How can one binder satisfy a surface where oily side chains lie among both acids and lysines? This site on the thiol peroxidase of Mycoplasmopsis synoviae poses that problem: covering nonpolar surface is favorable, but burying a charge without a partner is costly.

Target sequence: MKVKFGDKELTLNGLAPKHGDKVEAKGALAGSFDQVKFDNKGKMTVLSTFPSIDTKVCDLQVGKLAHLSEKYTDFNFVSFSLDLPPALADYKANHPTGRVEMYSDYFDKKTVSSLGMLINELQLATRAVFVLDKENKLVYSEVKDQVKDQVDFDALEEVLKKY

Starting nanobody: QVQLQESGGGLVQAGGSLRLSCAASGRTFSRYNMGWFRQAPGKEREFVTAITAITGSTNYADSVKGRFTISRDNAKNTAYLQMNSLKPEDTAVYYCAGSPFPFPGDEEFYDYWGQGTQVTVSS

The two are predicted to dock like this:
Amino acid sequence: MKVKFGDKELTLNGLAPKHGDKVEAKGALAGSFDQVKFDNKGKMTVLSTFPSIDTKVCDLQVGKLAHLSEKYTDFNFVSFSLDLPPALADYKANHPTGRVEMYSDYFDKKTVSSLGMLINELQLATRAVFVLDKENKLVYSEVKDQVKDQVDFDALEEVLKKY
Amino acid sequence: QVQLQESGGGLVQAGGSLRLSCAASGRTFSRYNMGWFRQAPGKEREFVTAITAITGSTNYADSVKGRFTISRDNAKNTAYLQMNSLKPEDTAVYYCAGSPFPFPGDEEFYDYWGQGTQVTVSS
């Protein structure tokens, strides 16, 4: 699958999950190198991916997720990126992240790659958002055709309002 | 996030030297690859040089090799461009830029840009 980064054409490692596919996720939470399986605790989940927290578009994405996480408290909000856990911890200490749990997929990239969201040329996650039901099955996805473009947060919120 | 500010530009005679500085605000400077780009009047902005965050490896455009040197001081959150043996064709606005991505010659991967500083080399 191909994506754009500006005028460059890049490749994803696979295909996005289909509606109803079960998603399993794991990674290191900000500030820890321990691998932890994501447990939805019986709640629906917004799961977002992005290339690096050190970019403007990713920073804005997390800010929007943080805002929604305070409004939609019945949902988990999680992010996966290849940023190392200390970089995520520093980000959380200096930015409002709301209820977003920020995971690093640095160790084996398995969460990002199993979603088909790994950019082969960069070894970083592409920009995407997924909504999972209480059984971790996919009910909504947006995978950006242009990595530099922001997630459609209006469309995401329309989905969240249904539940 | 970082904000970038260039300084040290000005007018210099051909054969002279200038040192540009790029001061960064923010806590994350050490994670960014730092680059210098330039834009002459009526031309596209072009890559000049870059230095990586992790290894300090450098890359130079062919037109400046042996004359320009990039460096960084992470303790001061500053990148530098030492420009020696300046030529009239080096006249341009010089931009400092920062990127967490591994493609230092490709301006599309740079998220953070300074406002630019003018360098004018008189013949």
């Amino acid at each position: 699958m191909k994506v754009k980064f500006g005028d460059k054409e890049l490749t994803l490692n696979g295909l996005a999950p289909k509606h109803g596919d079960k998603v399993e996720a794991k990674g290191a939470l900000a500030g820890s190198f321990d691998q932890v399986k994501f447990d939805n605790k019986g709640k629906m989940t917004v799961l977002s991916t992005f290339p690096s927290i050190d970019t403007k578009v990713c920073d804005l994405q997390v800010g929007k997720l943080a805002h929604l996480s305070e409004k939609y408290t019945d949902f988990n909000f999680v992010s996966f990126s290849l940023d190392l856990p200390p970089a995520l911890a520093d980000y959380k200490a200096n930015h409002p992240t709301g209820r977003v749990e920020m995971y690093s997929d640095y160790f084996d990239k398995k969460t990002v790659s199993s979603l088909g969201m790994l950019i082969n040329e960069l070894q970083l996650a592409t920009r995407a958002v997924f909504v999972l039901d209480k059984e971790n099955k996919l009910v909504y996805s947006e995978v950006k055709d242009q990595v530099k473009d922001q997630v459609d947060f209006d469309a995401l919120e329309e989905v969240l309002k249904k539940y | 996030q970082v904000q970038l500010q260039e300084s040290g530009g000005g007018l210099v005679q051909a054969g002279g030297s200038l040192r540009l500085s790029c001061a960064a605000s923010g806590r994350t400077f050490s994670r960014y690859n730092m680059g210098w780009f330039r834009q002459a009047p009526g031309k596209e902005r072009e890559f000049v040089t870059a230095i990586t965050a992790i290894t300090g490896s450098t890359n130079y455009a062919d037109s400046v090799k042996g004359r320009f040197t990039i460096s960084r001081d992470n303790a001061k959150n500053t990148a530098y461009l030492q420009m020696n043996s300046l030529k009239p064709e080096d006249t341009a606005v010089y931009y400092c830029a920062g990127s967490p991505f591994p493609f230092p010659g490709d301006e599309e991967f740079y998220d953070y840009w300074g406002q630019g500083t003018q360098v004018t080399v008189s013949s």

All structures and outcomes here come from computation, with no experiment behind them. Numbering runs sequentially along each chain rather than by an antibody scheme. Residues belong to the binder unless marked as the target's, and each design modifies the incumbent, the best so far.

## Design 1

Do P104->L and D111->E, both in CDR3, improve predicted affinity?

Yes, it improves, and both are carried forward. Position 104 has no stable contact before or after. E111 still rests against target T55 but loses the hydrogen bonds to target K56, while R31 gains a salt bridge to target D90. That bridge may help, but other packing is lost, and neither substitution can be credited alone.

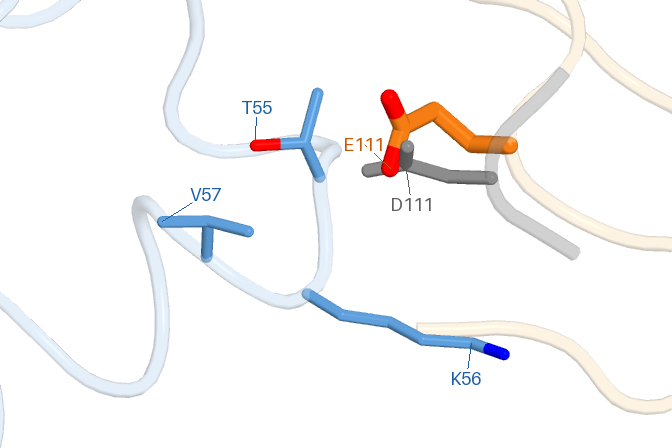
D111->E, with the old side chain gray, the new one orange, and target T55, K56 and V57 blue. Here and below, any dashes link polar atoms that lie close in one sampled model; a bond that most other predictions lack is treated as absent in the text.

## Design 2

What is the predicted binding consequence of D106->N with Y112->E?

Decline, and a large one. In the incumbent, D106 pairs with target K8, while Y112 hydrogen-bonds to the target's D54 backbone and lies against its K56. The variant cannot be placed reliably, perhaps because CDR3 loses two supports together.

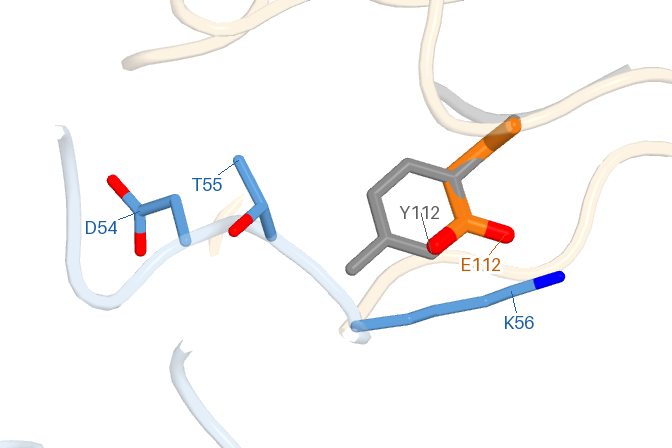
Y112->E beside target D54, T55 and K56.

## Design 3

Can I order F101->V with F109->D and expect to keep binding?

No, predicted binding drops sharply, leaving the pose uncertain. Both CDR3 rings meet target F5 in the incumbent, with F101 also covering target P51, T55 and L124, and F109 target K8 and L122. A smaller side chain and an acid probably suit this largely oily patch poorly.

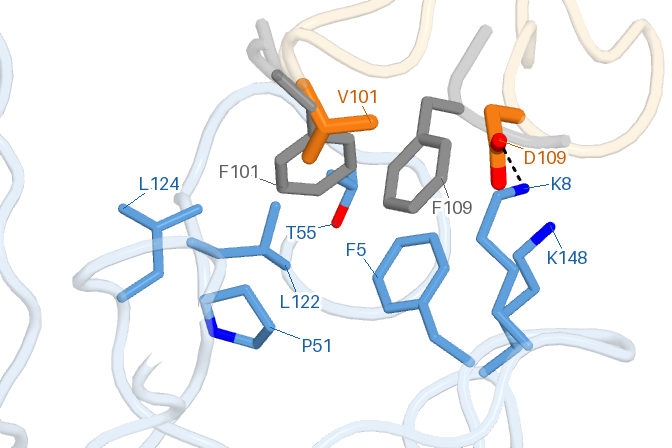
F101->V and F109->D near target F5, P51, L122 and L124.

## Design 4

Should I expect R27->Q, T28->R, Y32->N and P100->N to leave binding intact or change it?

Expect a change, much for the worse. No dependable pose emerges. Glutamine cannot reproduce the salt bridge from R27 in CDR1 to target D90, and the other three positions all border target D54, so the blame cannot be apportioned.

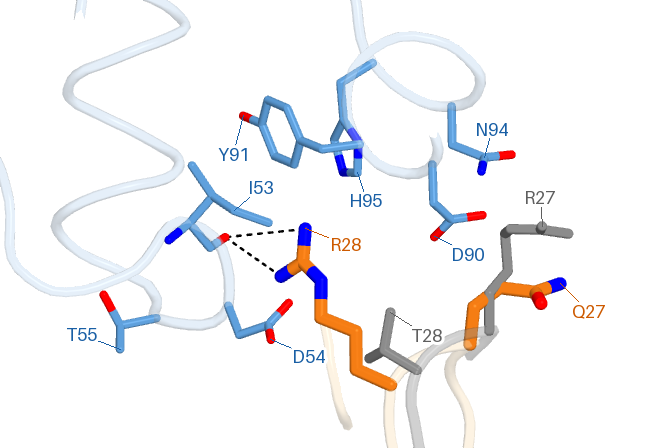
T28->R and R27->Q near target D54, D90 and N94.

## Design 5

Could you tell me whether R31->L, Y32->E, F101->Q and E108->L raise modelled affinity?

No, it falls steeply, and the binder's placement is unclear. R31 normally bridges to target D54 and D90. Removing that charge while adding an acid next door plausibly creates repulsion, compounded by losing the F101 ring and the E108 bridge to target K148.

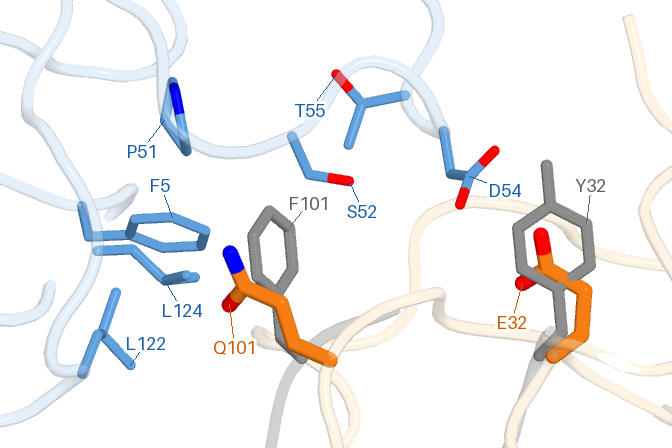
F101->Q and Y32->E, overlaid on the incumbent's pose, near target F5, P51 and D54.

## Design 6

Which word describes the predicted effect of Y112->D on binding?

Decline. At this CDR3 position, aspartate gains a salt bridge to target K56 but gives up tyrosine's packing there and its hydrogen bond to the target D54 backbone. R27 also loses its bridge to target D90, and P102 its contact with target L122. The new charge pair apparently cannot repay those losses.

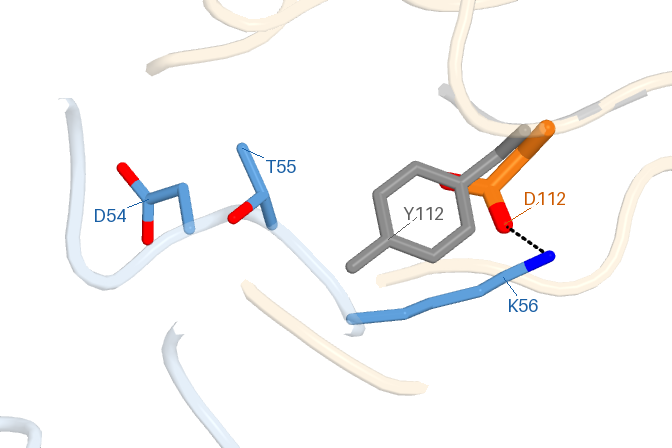
Y112->D beside target D54, T55 and K56.

## Design 7

Can I make R31->S and F103->Y without sacrificing predicted binding?

No, it drops heavily, and the model offers no trustworthy arrangement. Serine cannot replace the R31 bridges to target D54 and D90, while tyrosine adds a hydroxyl to a CDR3 ring lying against target E121 and L122. Either could be responsible.

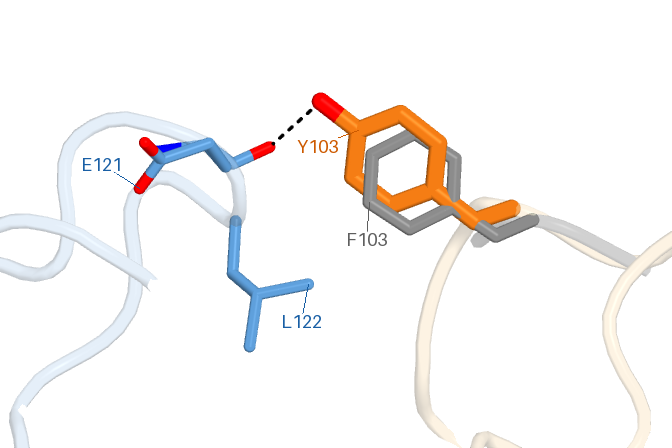
F103->Y beside target E121 and L122.

## Design 8

Would Y32->W, F101->I, F109->S and Y112->W preserve computed binding or alter it?

They alter it, greatly for the worse, with no reliable pose to inspect. Both rings against target F5 disappear, while both tyrosines bonded to the target D54 backbone become bulkier. Underfilling one region and crowding another is a possible explanation.

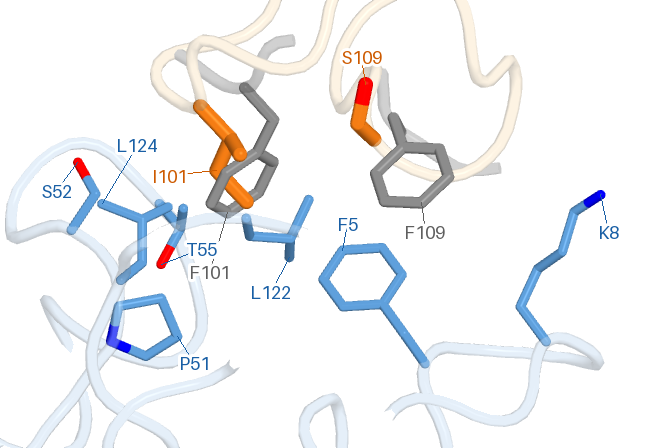
F101->I and F109->S near target F5, L122 and L124.

## Design 9

Does T55->D, in the binder's CDR2, improve predicted affinity?

No, it holds about steady, and the incumbent stays. Neither threonine nor aspartate makes lasting contact with the target here, which probably explains why the added charge matters little.

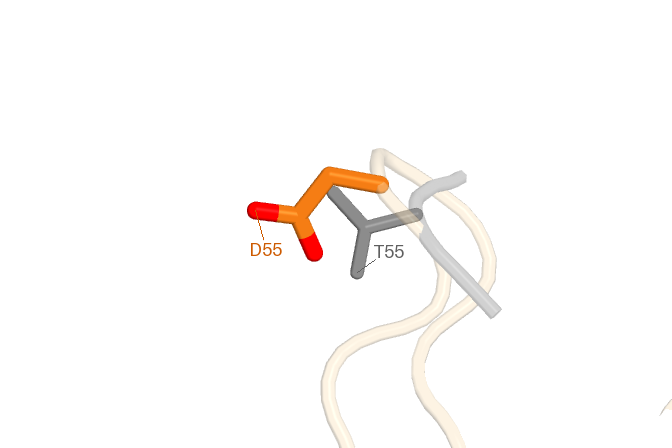
Binder T55->D, with no target residue close enough to draw.

## Design 10

What do Y32->N and P100->T do to modelled binding?

Weaken, severely. The incumbent's Y32 in CDR1 and P100 in CDR3 converge on target D54, with proline also touching target S52 and T55. The variant's contacts are uncertain, but losing proline's shape and rigidity may loosen this fit.

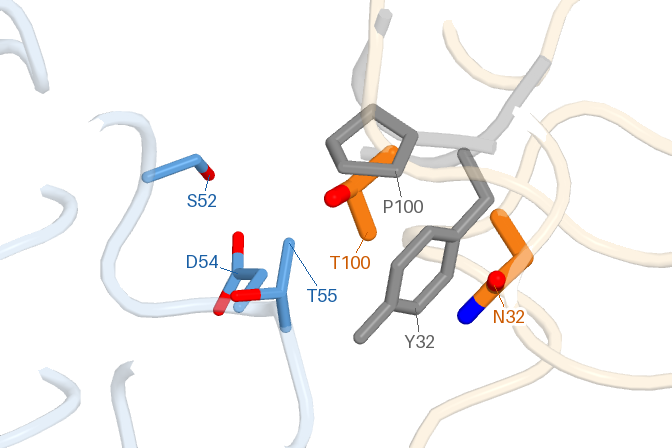
P100->T and Y32->N beside target S52, D54 and T55.

## Design 11

Can I order P100->V with D106->Y and expect binding to hold?

No, binding is predicted to drop. Valine only grazes target S52, D54 and T55, where proline sits snugly. Y106 lies against target K8 instead of forming a salt bridge, and E108 loses its bridge to target K148. New contacts from E108 and Y112 apparently fail to compensate.

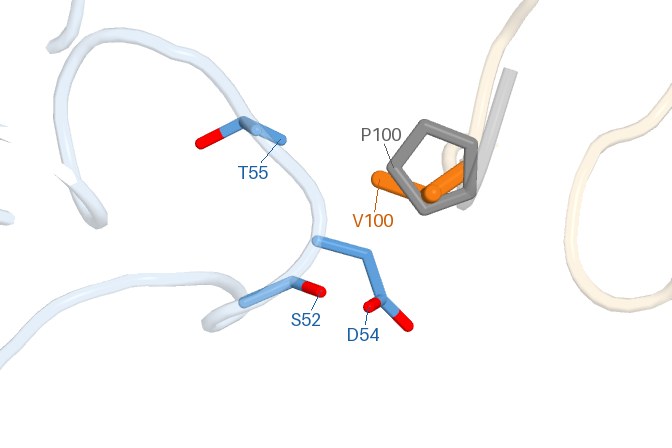
P100->V beside target S52, D54 and T55.

## Design 12

Should I expect F109->L with Y112->K to change binding?

Yes, expect a large loss. The pose is unresolved, but leucine may cover target F5, K8 and L122 less fully than phenylalanine, and lysine puts a positive charge where tyrosine meets target K56.

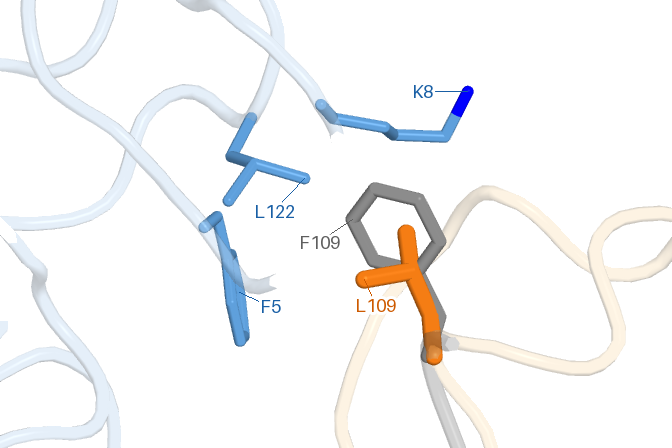
F109->L near target F5, K8 and L122.

## Design 13

Does F103->I raise computed affinity?

Yes, it rises, and this design becomes the incumbent. Isoleucine keeps the contact with target L122 and drops the one with target E121, while E108 gains packing against target G6 and K8. A compact, branched hydrophobe may let CDR3 settle more closely.

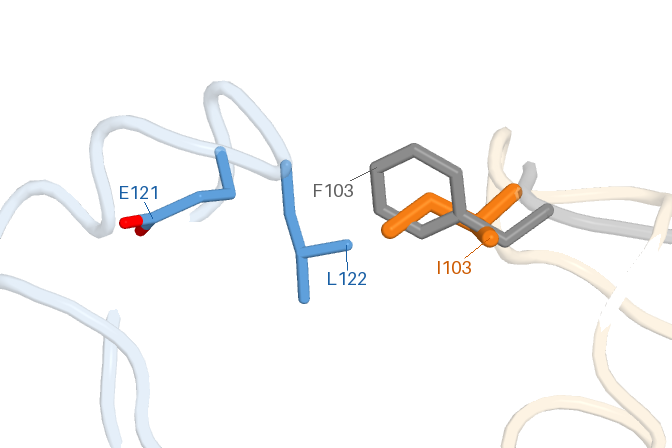
F103->I beside target E121 and L122.

## Design 14

What verdict sums up predicted binding after R31->E, Y32->R, I103->S and D106->N?

Collapse. No credible placement emerges. E31 would probably be repelled by target D54 and D90, serine offers target L122 little nonpolar surface, and asparagine lacks the charge that pairs with target K8. The new arginine does not rescue the combination.

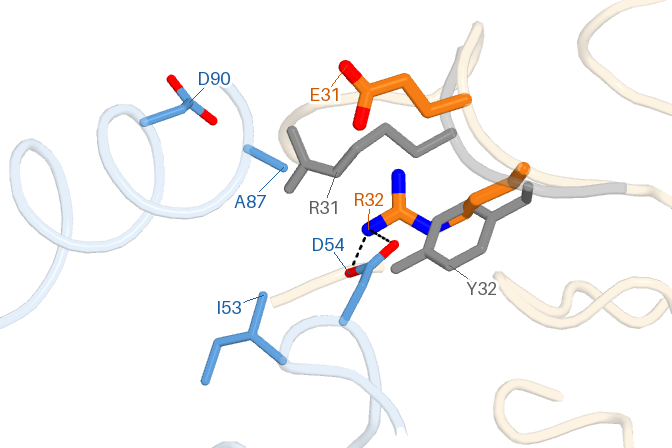
R31->E and Y32->R near target D54, A87 and D90.

## Design 15

Can I introduce R27->L, Y32->S, I103->V and F109->M without losing modelled binding?

No, it falls far, and the complex is poorly defined. The set removes the R27 bridge to target D90 and the ring against target D54, and reshapes two side chains touching target L122. Their individual costs cannot be separated.

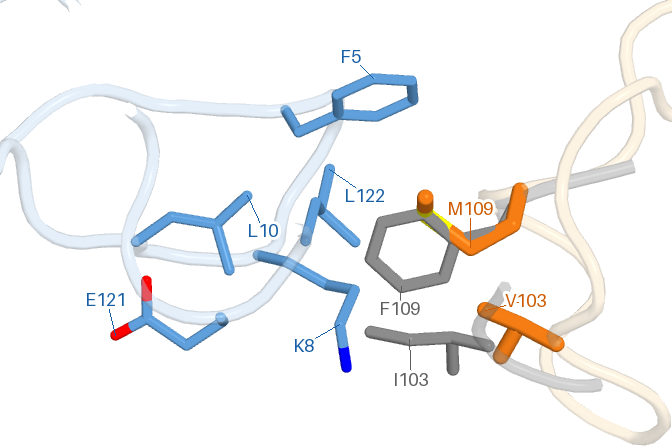
F109->M and I103->V near target F5, L10 and L122.

## Design 16

Would F101->P, P102->L, E108->R and Y112->F leave predicted binding intact?

No, it becomes much worse, without a convincing pose. Moving a proline may distort CDR3 where it meets target F5 and L122. Arginine also reverses the charge beside target K8 and K148, and phenylalanine lacks the hydroxyl that presumably bonds to the target D54 backbone.

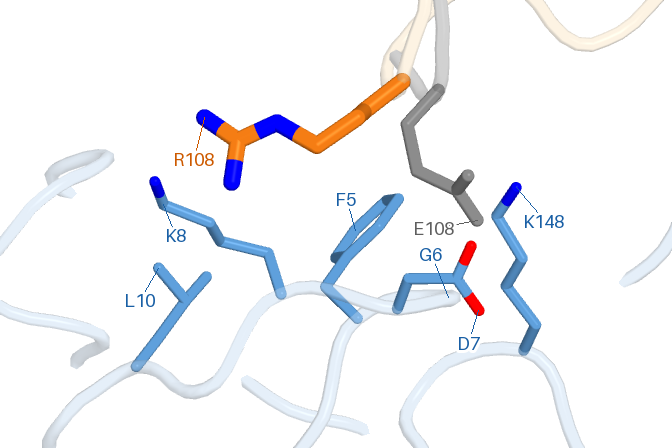
E108->R near target D7, K8 and K148.

## Design 17

Do T28->G, Y32->L, T55->D and G105->N improve predicted affinity?

Yes, it improves, and all four enter the incumbent. The contacts do not explain why. L32 merely brushes target D54, losing tyrosine's hydrogen bond, G28 gives up faint contacts with target D54 and D90, and binder positions 55 and 105 make no stable contact. Tyrosine at 32 is evidently dispensable in this combination.

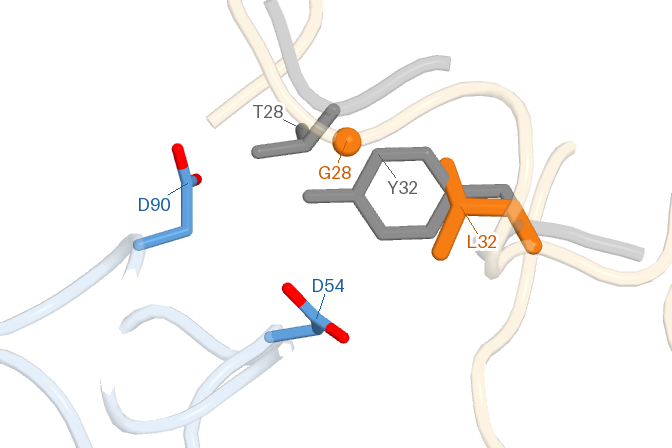
Y32->L and T28->G near target D54 and D90.

## Design 18

How does computed binding respond to R27->Y, R31->H, E108->Y and E111->Y?

Plummets. The binder cannot be positioned with confidence. Rings replace the side chains bridging to target D54, D90 and K148, along with the glutamate against target T55 and K56, so lost charge pairing is a plausible cause.

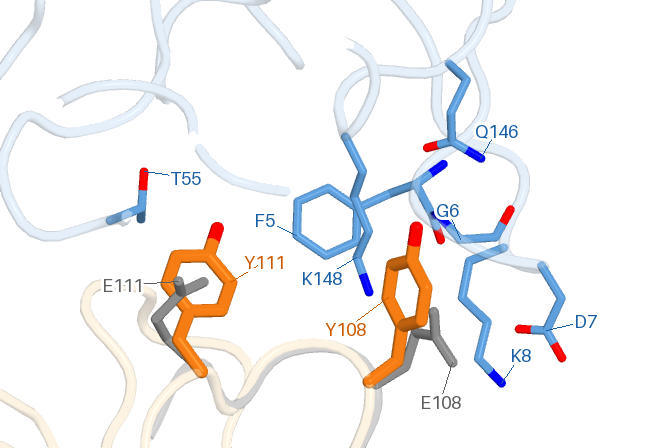
E108->Y and E111->Y, overlaid on the incumbent's pose, near target K8, T55 and K148.

## What the predictions favor

Design 17 is the best overall and is predicted to bind far better than the start. It carries T28->G, Y32->L, T55->D, F103->I, P104->L, G105->N and D111->E.

Final sequence: QVQLQESGGGLVQAGGSLRLSCAASGRGFSRLNMGWFRQAPGKEREFVTAITAIDGSTNYADSVKGRFTISRDNAKNTAYLQMNSLKPEDTAVYYCAGSPFPILNDEEFYEYWGQGTQVTVSS

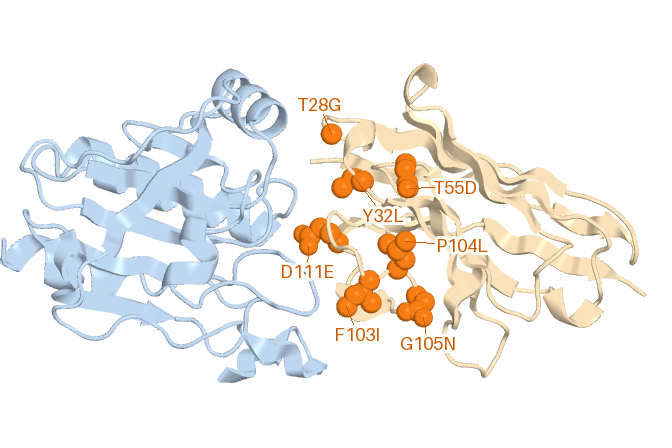
The final complex, with the target pale blue, the binder pale orange and side chains that differ from the start as orange spheres.

The predictions favor a hydrophobic center in CDR3: F101 and F109 around target F5, P100 against target S52, D54 and T55, and P102 and I103 on target L122. Around it, they favor complementary charges, with R27 and R31 facing the target's acidic D54 and D90 region, and D106 and E108 facing target K8 and K148. E111 and Y112 add hydrogen bonds to the target backbone.

The clearest preferences are isoleucine over phenylalanine at 103 and tyrosine over aspartate at 112, each tested alone, while the rest are inferred from contacts and combined substitutions. On that evidence, avoid shrinking the rings at 101 and 109 or making them polar, replacing P100, neutralizing or reversing the paired charges, and trading Y112 for a salt bridge.